# Nanobody substitutions against Savagea pullulanase

The target is pullulanase from Savagea, possibly a single domain of it.

Target sequence: MEIQLKEIERIEDPTGILAGVREEVHFVVRFEDEEDELYRADGIGVRLLIHVDEQAILAHFIYETADGAILQYELDEDELQALYEHYAQNK

Starting nanobody, numbered sequentially along the chain: QVQLQESGGGLVQPGGSLRLSCAASGRIDSNYIASWFRQAPGKEREFVATAYSSPGYTFYADSVQGRFTVSRDNAKNTVYLQMNSLKPEDTAVYYCAIWQYTGPYSSYLYWGQGTQVTVSS

Modelled complex:
Amino acid sequence: MEIQLKEIERIEDPTGILAGVREEVHFVVRFEDEEDELYRADGIGVRLLIHVDEQAILAHFIYETADGAILQYELDEDELQALYEHYAQNK
Amino acid sequence: QVQLQESGGGLVQPGGSLRLSCAASGRIDSNYIASWFRQAPGKEREFVATAYSSPGYTFYADSVQGRFTVSRDNAKNTVYLQMNSLKPEDTAVYYCAIWQYTGPYSSYLYWGQGTQVTVSS
């Protein structure tokens, strides 16, 4: 799995009610196995919601890079851990 | 457009239990974040609980930790708040809120109308 960090942004909480610092992280991810359902030649987009203080991925979704269409697939724990480690090293 | 409707509120004695439901209608995917808030008369609205889309990630206000359980049923687009060991201090209007991702850089925050919970002393 090739990982490219694209962006880190602080989530805006328009109500001020959600506790803790939250960040949203965007990746482009390329799977090496062409038989993988998530394989795309140009990769797929992944958006993570991070709870900074708890060091946790609170939510994620996957999207097509070309048009932003949300894909109804989920990453597994090992894939999510790899993304978190990349975020933590590059923030 | 998403519409939220809370239900399950009512009058209950101290020590009792209630289960609130929040049904979402309209176009909603399973990638939402659901929260419960409450507001007592004359007080600011306060956070109660959040269920994130990642399984097992729930967070609670200190005042309800161990007594309340938030859960979600993605197949029904419904969020629940199980409230046990209720106290008079839990008396409030309870609101459900859904933060829904609508694209890589877009999302919306939806609020319900609220349901009254009254815990009589």
């Amino acid at each position: 799995m090739e990982i490219q960090l694209k962006e880190i942004e602080r989530i805006e909480d328009p109500t001020g009610i959600l506790a803790g610092v939250r960040e949203e992280v965007h990746f482009v991810v390329r799977f090496e196995d062409e038989e993988d359902e998530l394989y795309r030649a140009d990769g797929i987009g992944v958006r993570l919601l991070i709870h900074v203080d708890e060091q946790a991925i609170l939510a994620h979704f996957i999207y097509e890079t070309a048009d932003g269409a949300i894909l109804q697939y989920e990453l597994d724990e090992d894939e999510l851990q790899a993304l978190y480690e990349h975020y933590a090293q590059n923030k | 457009q998403v519409q939220l409707q809370e239900s399950g509120g009512g009058l209950v004695q101290p020590g009792g239990s209630l289960r609130l439901s929040c049904a979402a209608s309209g176009r909603i995917d399973s990638n939402y974040i659901a929260s419960w808030f409450r507001q007592a008369p004359g007080k600011e609205r306060e956070f109660v609980a959040t269920a994130y889309s990642s399984p097992g990630y729930t967070f609670y206000a200190d005042s309800v930790q161990g007594r309340f359980t938030v859960s979600r049923d993605n197949a029904k687009n419904t969020v629940y708040l199980q409230m046990n060991s209720l106290k008079p201090e839990d008396t409030a209007v309870y609101y459900c809120a859904i933060w829904q991702y609508t694209g890589p850089y877009s999302s919306y925050l939806y609020w319900g109308q609220g349901t009254q919970v009254t815990v009589s002393s």

Every structure and effect here is predicted, and none comes from measurement.

## CDR3 and CDR1 around target R47 and I70

Round 1 is T102D with S106W in the nanobody's CDR3 — predicted effect: strongly unfavorable for binding. Originally, T102 only grazes target I70, and S106 grazes target R47. The variant has no reliable docked structure, so neither the new charge nor the added bulk can be singled out. The starting design remains the template, the best so far, on which each round builds.

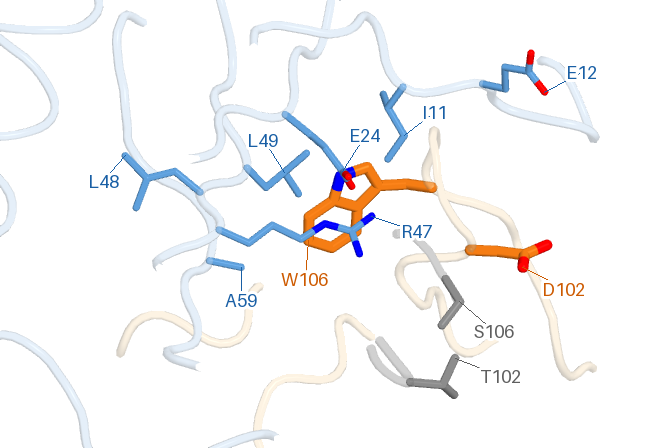
T102D and S106W overlaid on the template's pose near target E24, R47 and L49, with old side chains gray, new ones orange and target residues blue. Throughout, dashed lines are the polar contacts of just the one model drawn; a bond that most other predictions lack is treated as absent in the text.

In round 2, on the matter of D29N in CDR1, predicted binding suffers badly. D29 makes only marginal contact with target I70 and Q72, yet swapping its carboxylate for a neutral amide leaves no dependable pose. Those contacts don't explain so large a loss.

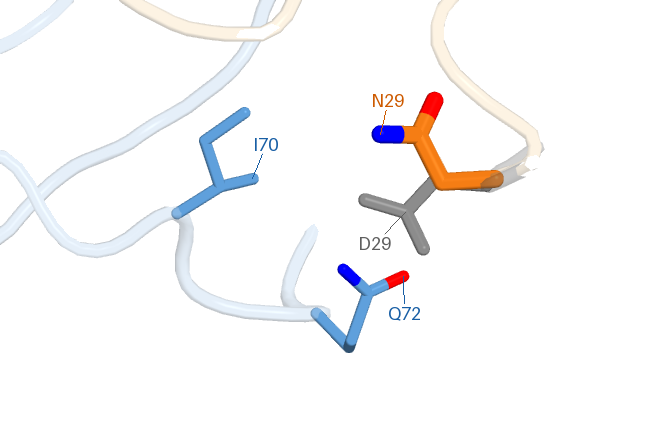
D29N overlaid on the template's pose beside target I70 and Q72.

In round 3, the predicted effect of I33F in CDR1 plus Y101I in CDR3 is strongly negative. I33 brushes target L49, while Y101 hydrogen-bonds to target E24 and rests against R47 and F61. Isoleucine cannot make that bond, and phenylalanine may crowd position 33, but the pair cannot be placed with confidence and either could be responsible.

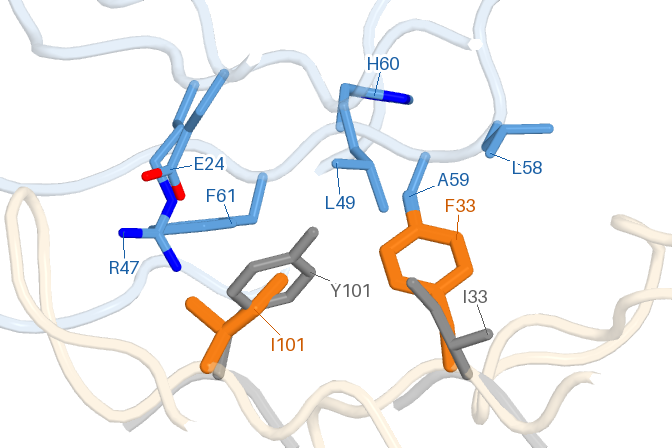
I33F and Y101I among target E24, R47, L49 and F61.

## CDR2 along the target strand at L58

Round 4 is S54L — predicted effect: strongly unfavorable. S54 sits against target L58, pairs with it backbone to backbone, and also hydrogen-bonds to the main chain of target L58 and A59. The leucine variant finds no convincing pose, plausibly because a bulky hydrocarbon cannot satisfy those polar backbone groups.

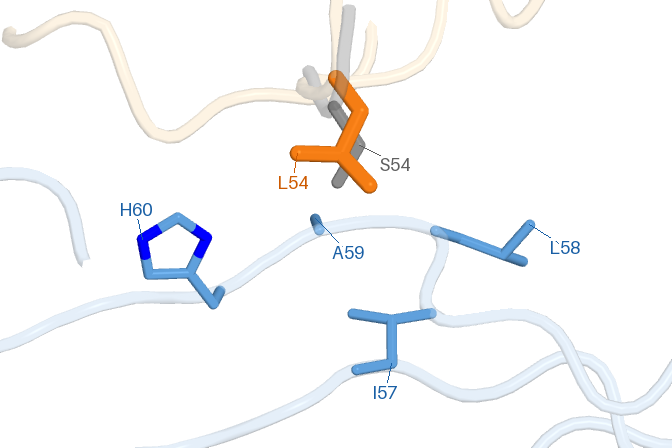
S54L beside target I57, L58, A59 and H60.

With Y57F in round 5, modelled binding suffers. Y57 lies against target A56 and L58, and removing its hydroxyl leaves the pose uncertain. Phenylalanine should be capable of the same packing, so the contacts offer no clear cause.

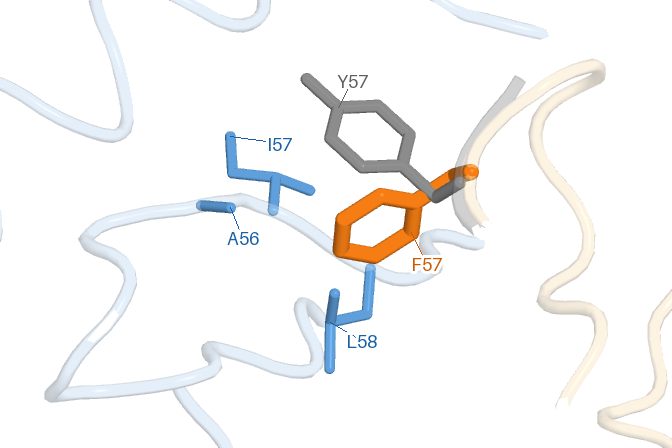
Y57F overlaid on the template's pose at target A56, I57 and L58.

In round 6, the predicted effect of S54T plus the CDR3 substitution Y101P is positive. T54 keeps serine's contacts and adds a hydrogen bond to the backbone of target I57. P101 gives up tyrosine's contacts with target E24 and R47 and nestles against F61 and I70.

Elsewhere, binder S30 gains a backbone hydrogen bond to target Q72, binder W99 meets target F61, and binder S107 hydrogen-bonds to target R47. A compact, rigid proline may help the loops settle, though the credit cannot be divided. Both substitutions enter the template.

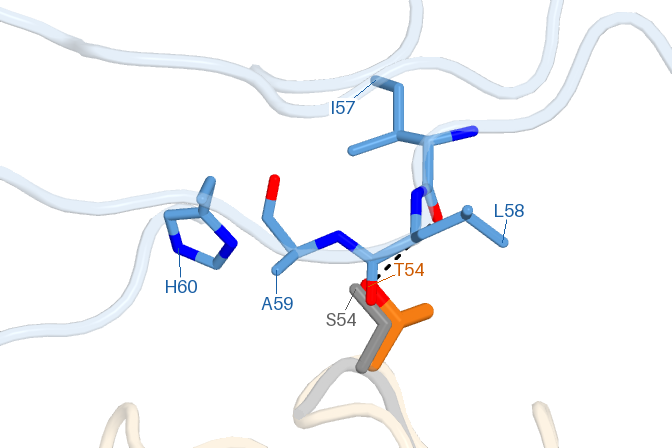
S54T against the target stretch from I57 to H60.

Round 7 is Y52W — predicted effect: strongly unfavorable. In this template, Y52 hydrogen-bonds to target D13 and fits against L18, L49 and L58. Tryptophan yields no trustworthy pose, which suggests that its larger ring system fits this leucine patch poorly.

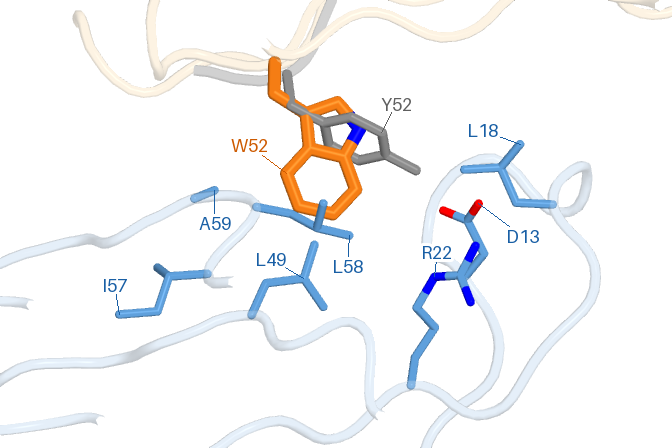
Y52W overlaid on the template's pose among target D13, L18, L49 and L58.

When round 8 combines T54I with the CDR3 reversion P101Y, predicted binding suffers heavily. T54 bonds to the target backbone from I57 to A59, and P101 contacts target F61 and I70; the variant has no reliable placement. Isoleucine lacks the hydroxyl, as leucine does in round 4, but the returning tyrosine may also contribute.

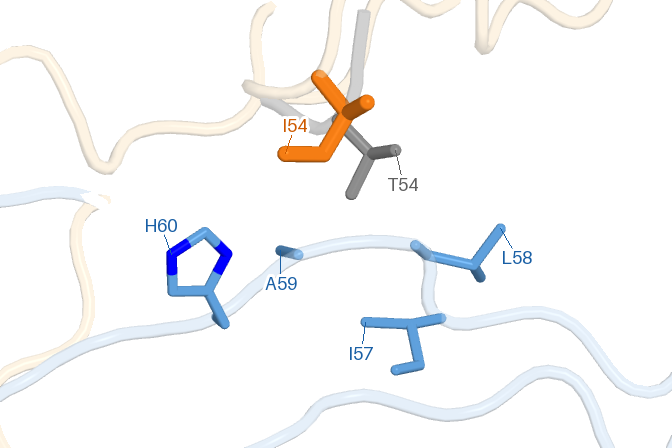
T54I overlaid on the template's pose along target I57, L58 and A59.

In round 9, the predicted effect of S53G is neutral. S53 only skims target L58, A59 and H60, whereas glycine pairs with the L58 backbone. Meanwhile, binder S30 trades its backbone hydrogen bond to target Q72 for a bond to E74. The rearrangement brings no clear gain, and the template keeps serine.

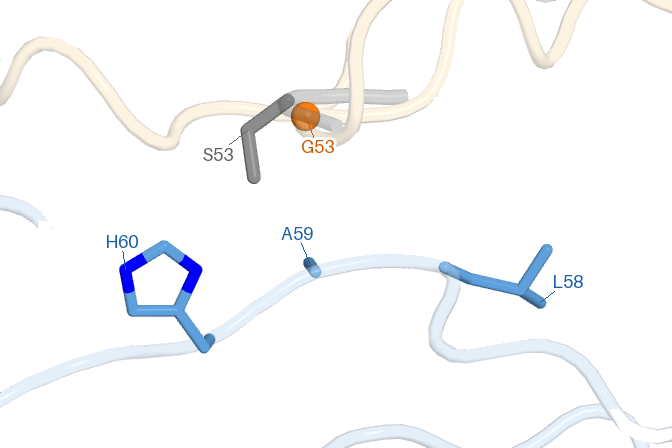
S53G next to target L58, A59 and H60.

Round 10 is Y57V — predicted effect: neutral for binding. Tyrosine's packing against target A56 and L58 gives way to light contact with I57 and L58. The ring therefore seems dispensable in this template, which makes the earlier Y57F loss hard to attribute to packing. Y57 stays.

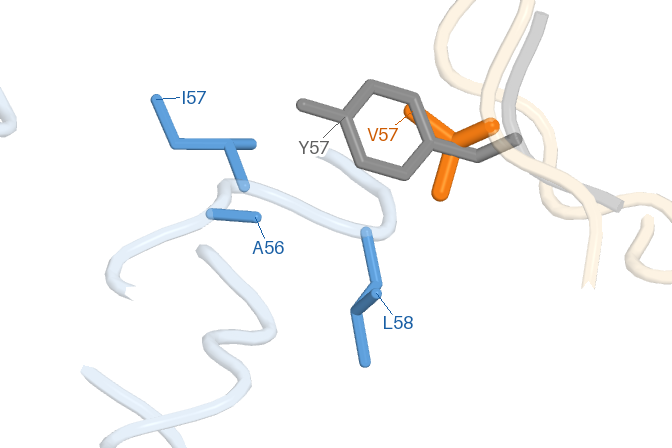
Y57V beside target A56, I57 and L58.

## The loops around target F61, R47 and Q72

As for D29N, tried in round 11 on the current template, predicted binding improves. Aspartate and asparagine alike only graze target I70 and Q72, so the contacts don't explain the gain. The same substitution does badly in round 2, before S54T and Y101P, a reminder that a result belongs to its background. N29 joins the template.

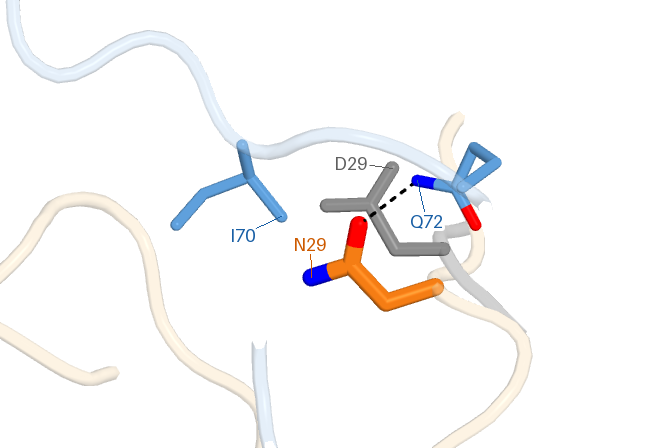
D29N near target I70 and Q72.

In round 12, the predicted effect of Y57R in CDR2 plus P101D in CDR3 is strongly negative. R57 preserves the packing against target A56 and L58. D101 keeps target F61, loses I70 and forms a salt bridge with R47. However, binder G103 and S106 lose their backbone hydrogen bonds to that arginine, and binder W99 leaves target F61. The carboxylate may compete with its own loop for the arginine, although Y57R could share the blame.

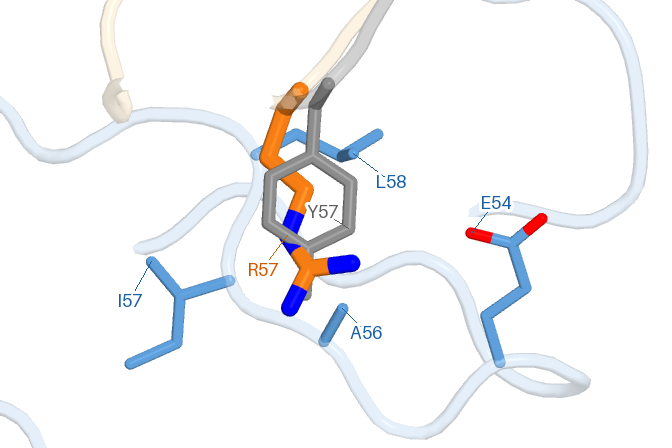
Y57R near target E54, A56, I57 and L58.

With N31S in CDR1 and Y52V in CDR2 for round 13, modelled binding suffers. S31, like asparagine, bonds to the backbone of target H60 and touches F61. V52 retains target L58 but loses D13, L18 and L49. Binder S53 and T54 also lose their backbone pairing with target L58, and framework F47 leaves target I17.

New contacts from binder S30, W99 and P104, to target E74, L49 and H26 respectively, don't compensate. The shortened side chain at 52 looks the likelier cause, though it isn't tested alone.

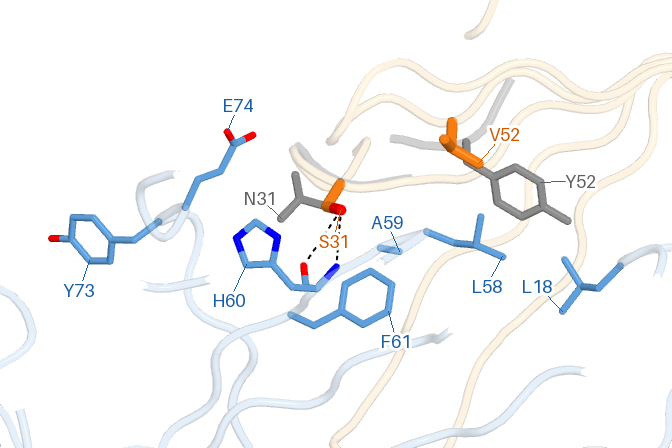
N31S and Y52V with target L18, L58, H60 and F61.

Round 14 is S106D in CDR3 — predicted effect: neutral. Both residues hydrogen-bond to target R47 through their backbone, and aspartate adds no salt bridge. Placing an acid near an arginine evidently doesn't guarantee a gain, and the template keeps S106.

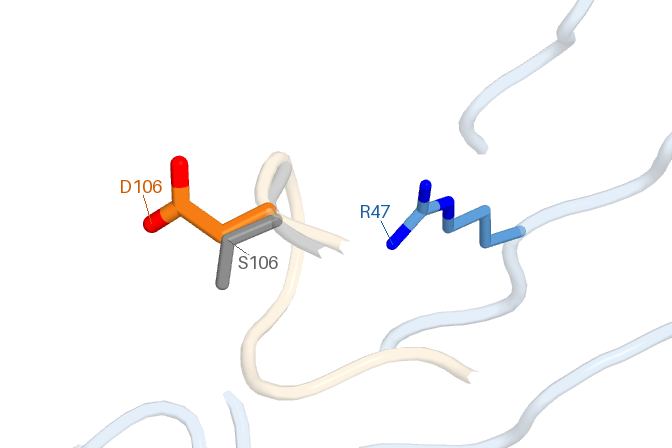
S106D beside target R47.

In round 15, the predicted effect of S30M in CDR1 is positive. Methionine keeps serine's backbone hydrogen bond to target Q72 and lays its side chain along Q72, Y73 and E74. Binder I28 also gains a backbone bond to target Q72. The long, flexible side chain probably covers nonpolar parts of this loop that serine cannot reach. M30 goes into the template.

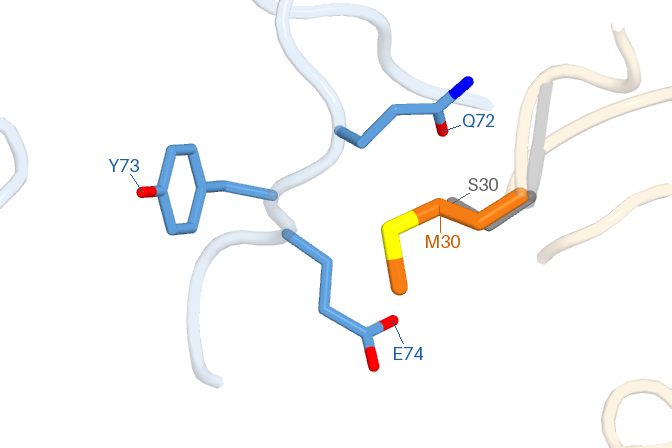
S30M along target Q72, Y73 and E74.

## The CDR2 contact and its neighboring loops

On the matter of T54V in round 16, predicted binding suffers. Valine keeps the backbone pairing with target L58 and packs against I57 and L58, but loses threonine's side-chain hydrogen bonds to their main chain. Because the two residues have nearly the same shape, this is the cleanest evidence that the hydroxyl matters.

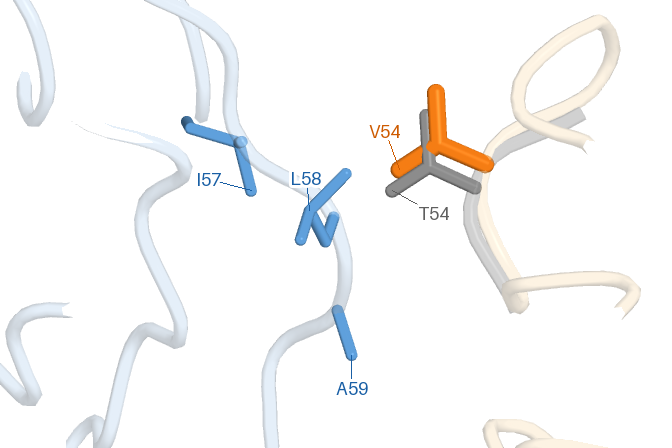
T54V against target I57, L58 and A59.

Round 17 is M30E with Y52N — predicted effect: strongly unfavorable. E30 loses methionine's contacts and puts a negative charge near target E74, while binder I28 loses its bond to target Q72. N52 touches only target L58, where tyrosine also reaches L49, and binder F59 gains contact with target L58. Charge repulsion and reduced packing are both plausible causes.

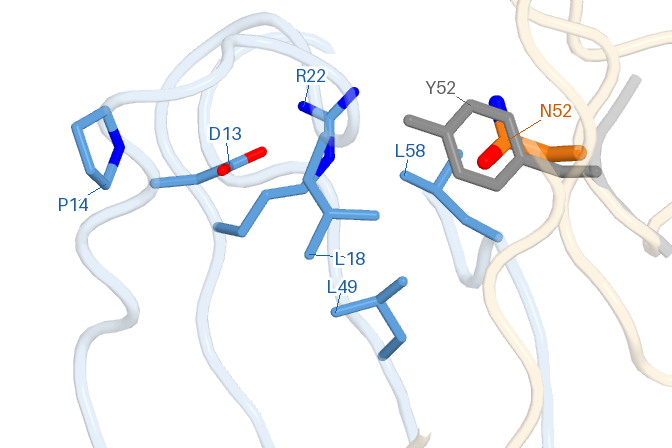
Y52N among target D13, L18, L49 and L58.

In round 18, the predicted effect of Y57P plus P101I is strongly negative. P57 keeps target L58 but loses A56, and I101 keeps target F61 while exchanging I70 for R47. In CDR1, I28 and M30 lose their backbone bonds to target Q72, and M30 comes off target Y73. Binder N31 and F59 do gain contacts with target I70 and L58, respectively. Adding one proline and removing another may shift how the loops sit, but their effects can't be separated.

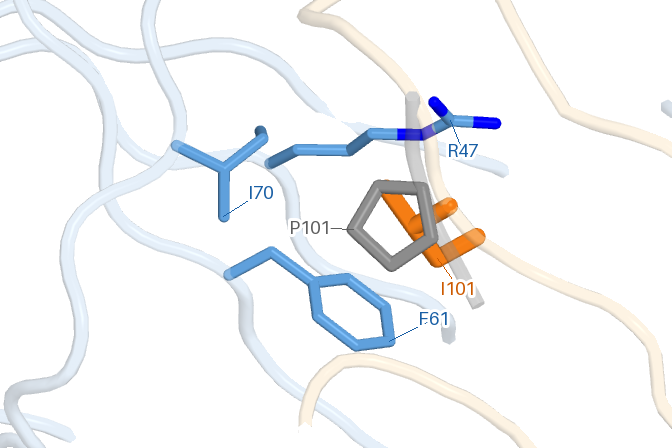
P101I near target R47, F61 and I70.

## The interface as a whole

The best design is the template from round 15, carrying D29N, S30M, S54T and Y101P. Its predicted binding is far better than the starting nanobody's, and its interface is modelled with confidence.

Final sequence: QVQLQESGGGLVQPGGSLRLSCAASGRINMNYIASWFRQAPGKEREFVATAYSTPGYTFYADSVQGRFTVSRDNAKNTVYLQMNSLKPEDTAVYYCAIWQPTGPYSSYLYWGQGTQVTVSS

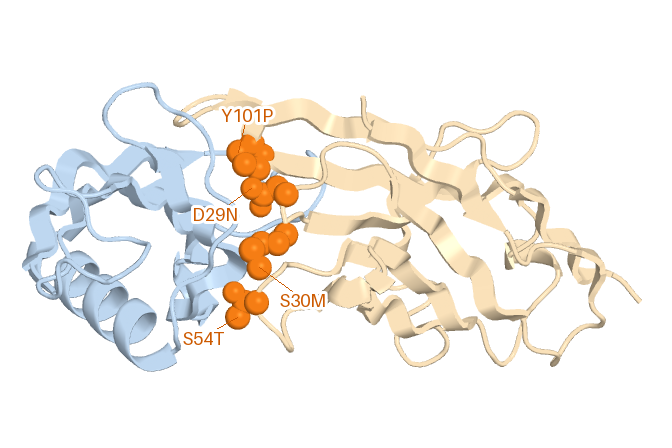
The whole final complex, with the target pale blue, the binder pale orange and the side chains changed from the start as orange spheres.

Along the target strand at L58, the predictions favor backbone pairing through binder positions 53 and 54, with a small hydroxyl-bearing residue such as threonine at 54. They favor tyrosine at 52, against target L49 and L58. Position 57 accepts tyrosine or valine, though its preferences are less clear.

In CDR1, they favor methionine at 30, lying along target Q72 to E74, and asparagine at 29 once T54 and P101 are present. In CDR3, the favored arrangement has P101 and W99 against target F61, while the backbones of binder G103, P104 and S106 and the side chain of S107 hold target R47. Proline's own contribution at 101 remains uncertain, since that position only ever changes alongside another.

The predictions argue against purely hydrocarbon side chains at binder position 54 and against tryptophan at 52. On the weaker evidence of paired substitutions, they also discourage small residues at 52, an acid at 30 facing target E74, and a salt bridge to target R47 that comes at the cost of CDR3's backbone hydrogen bonds.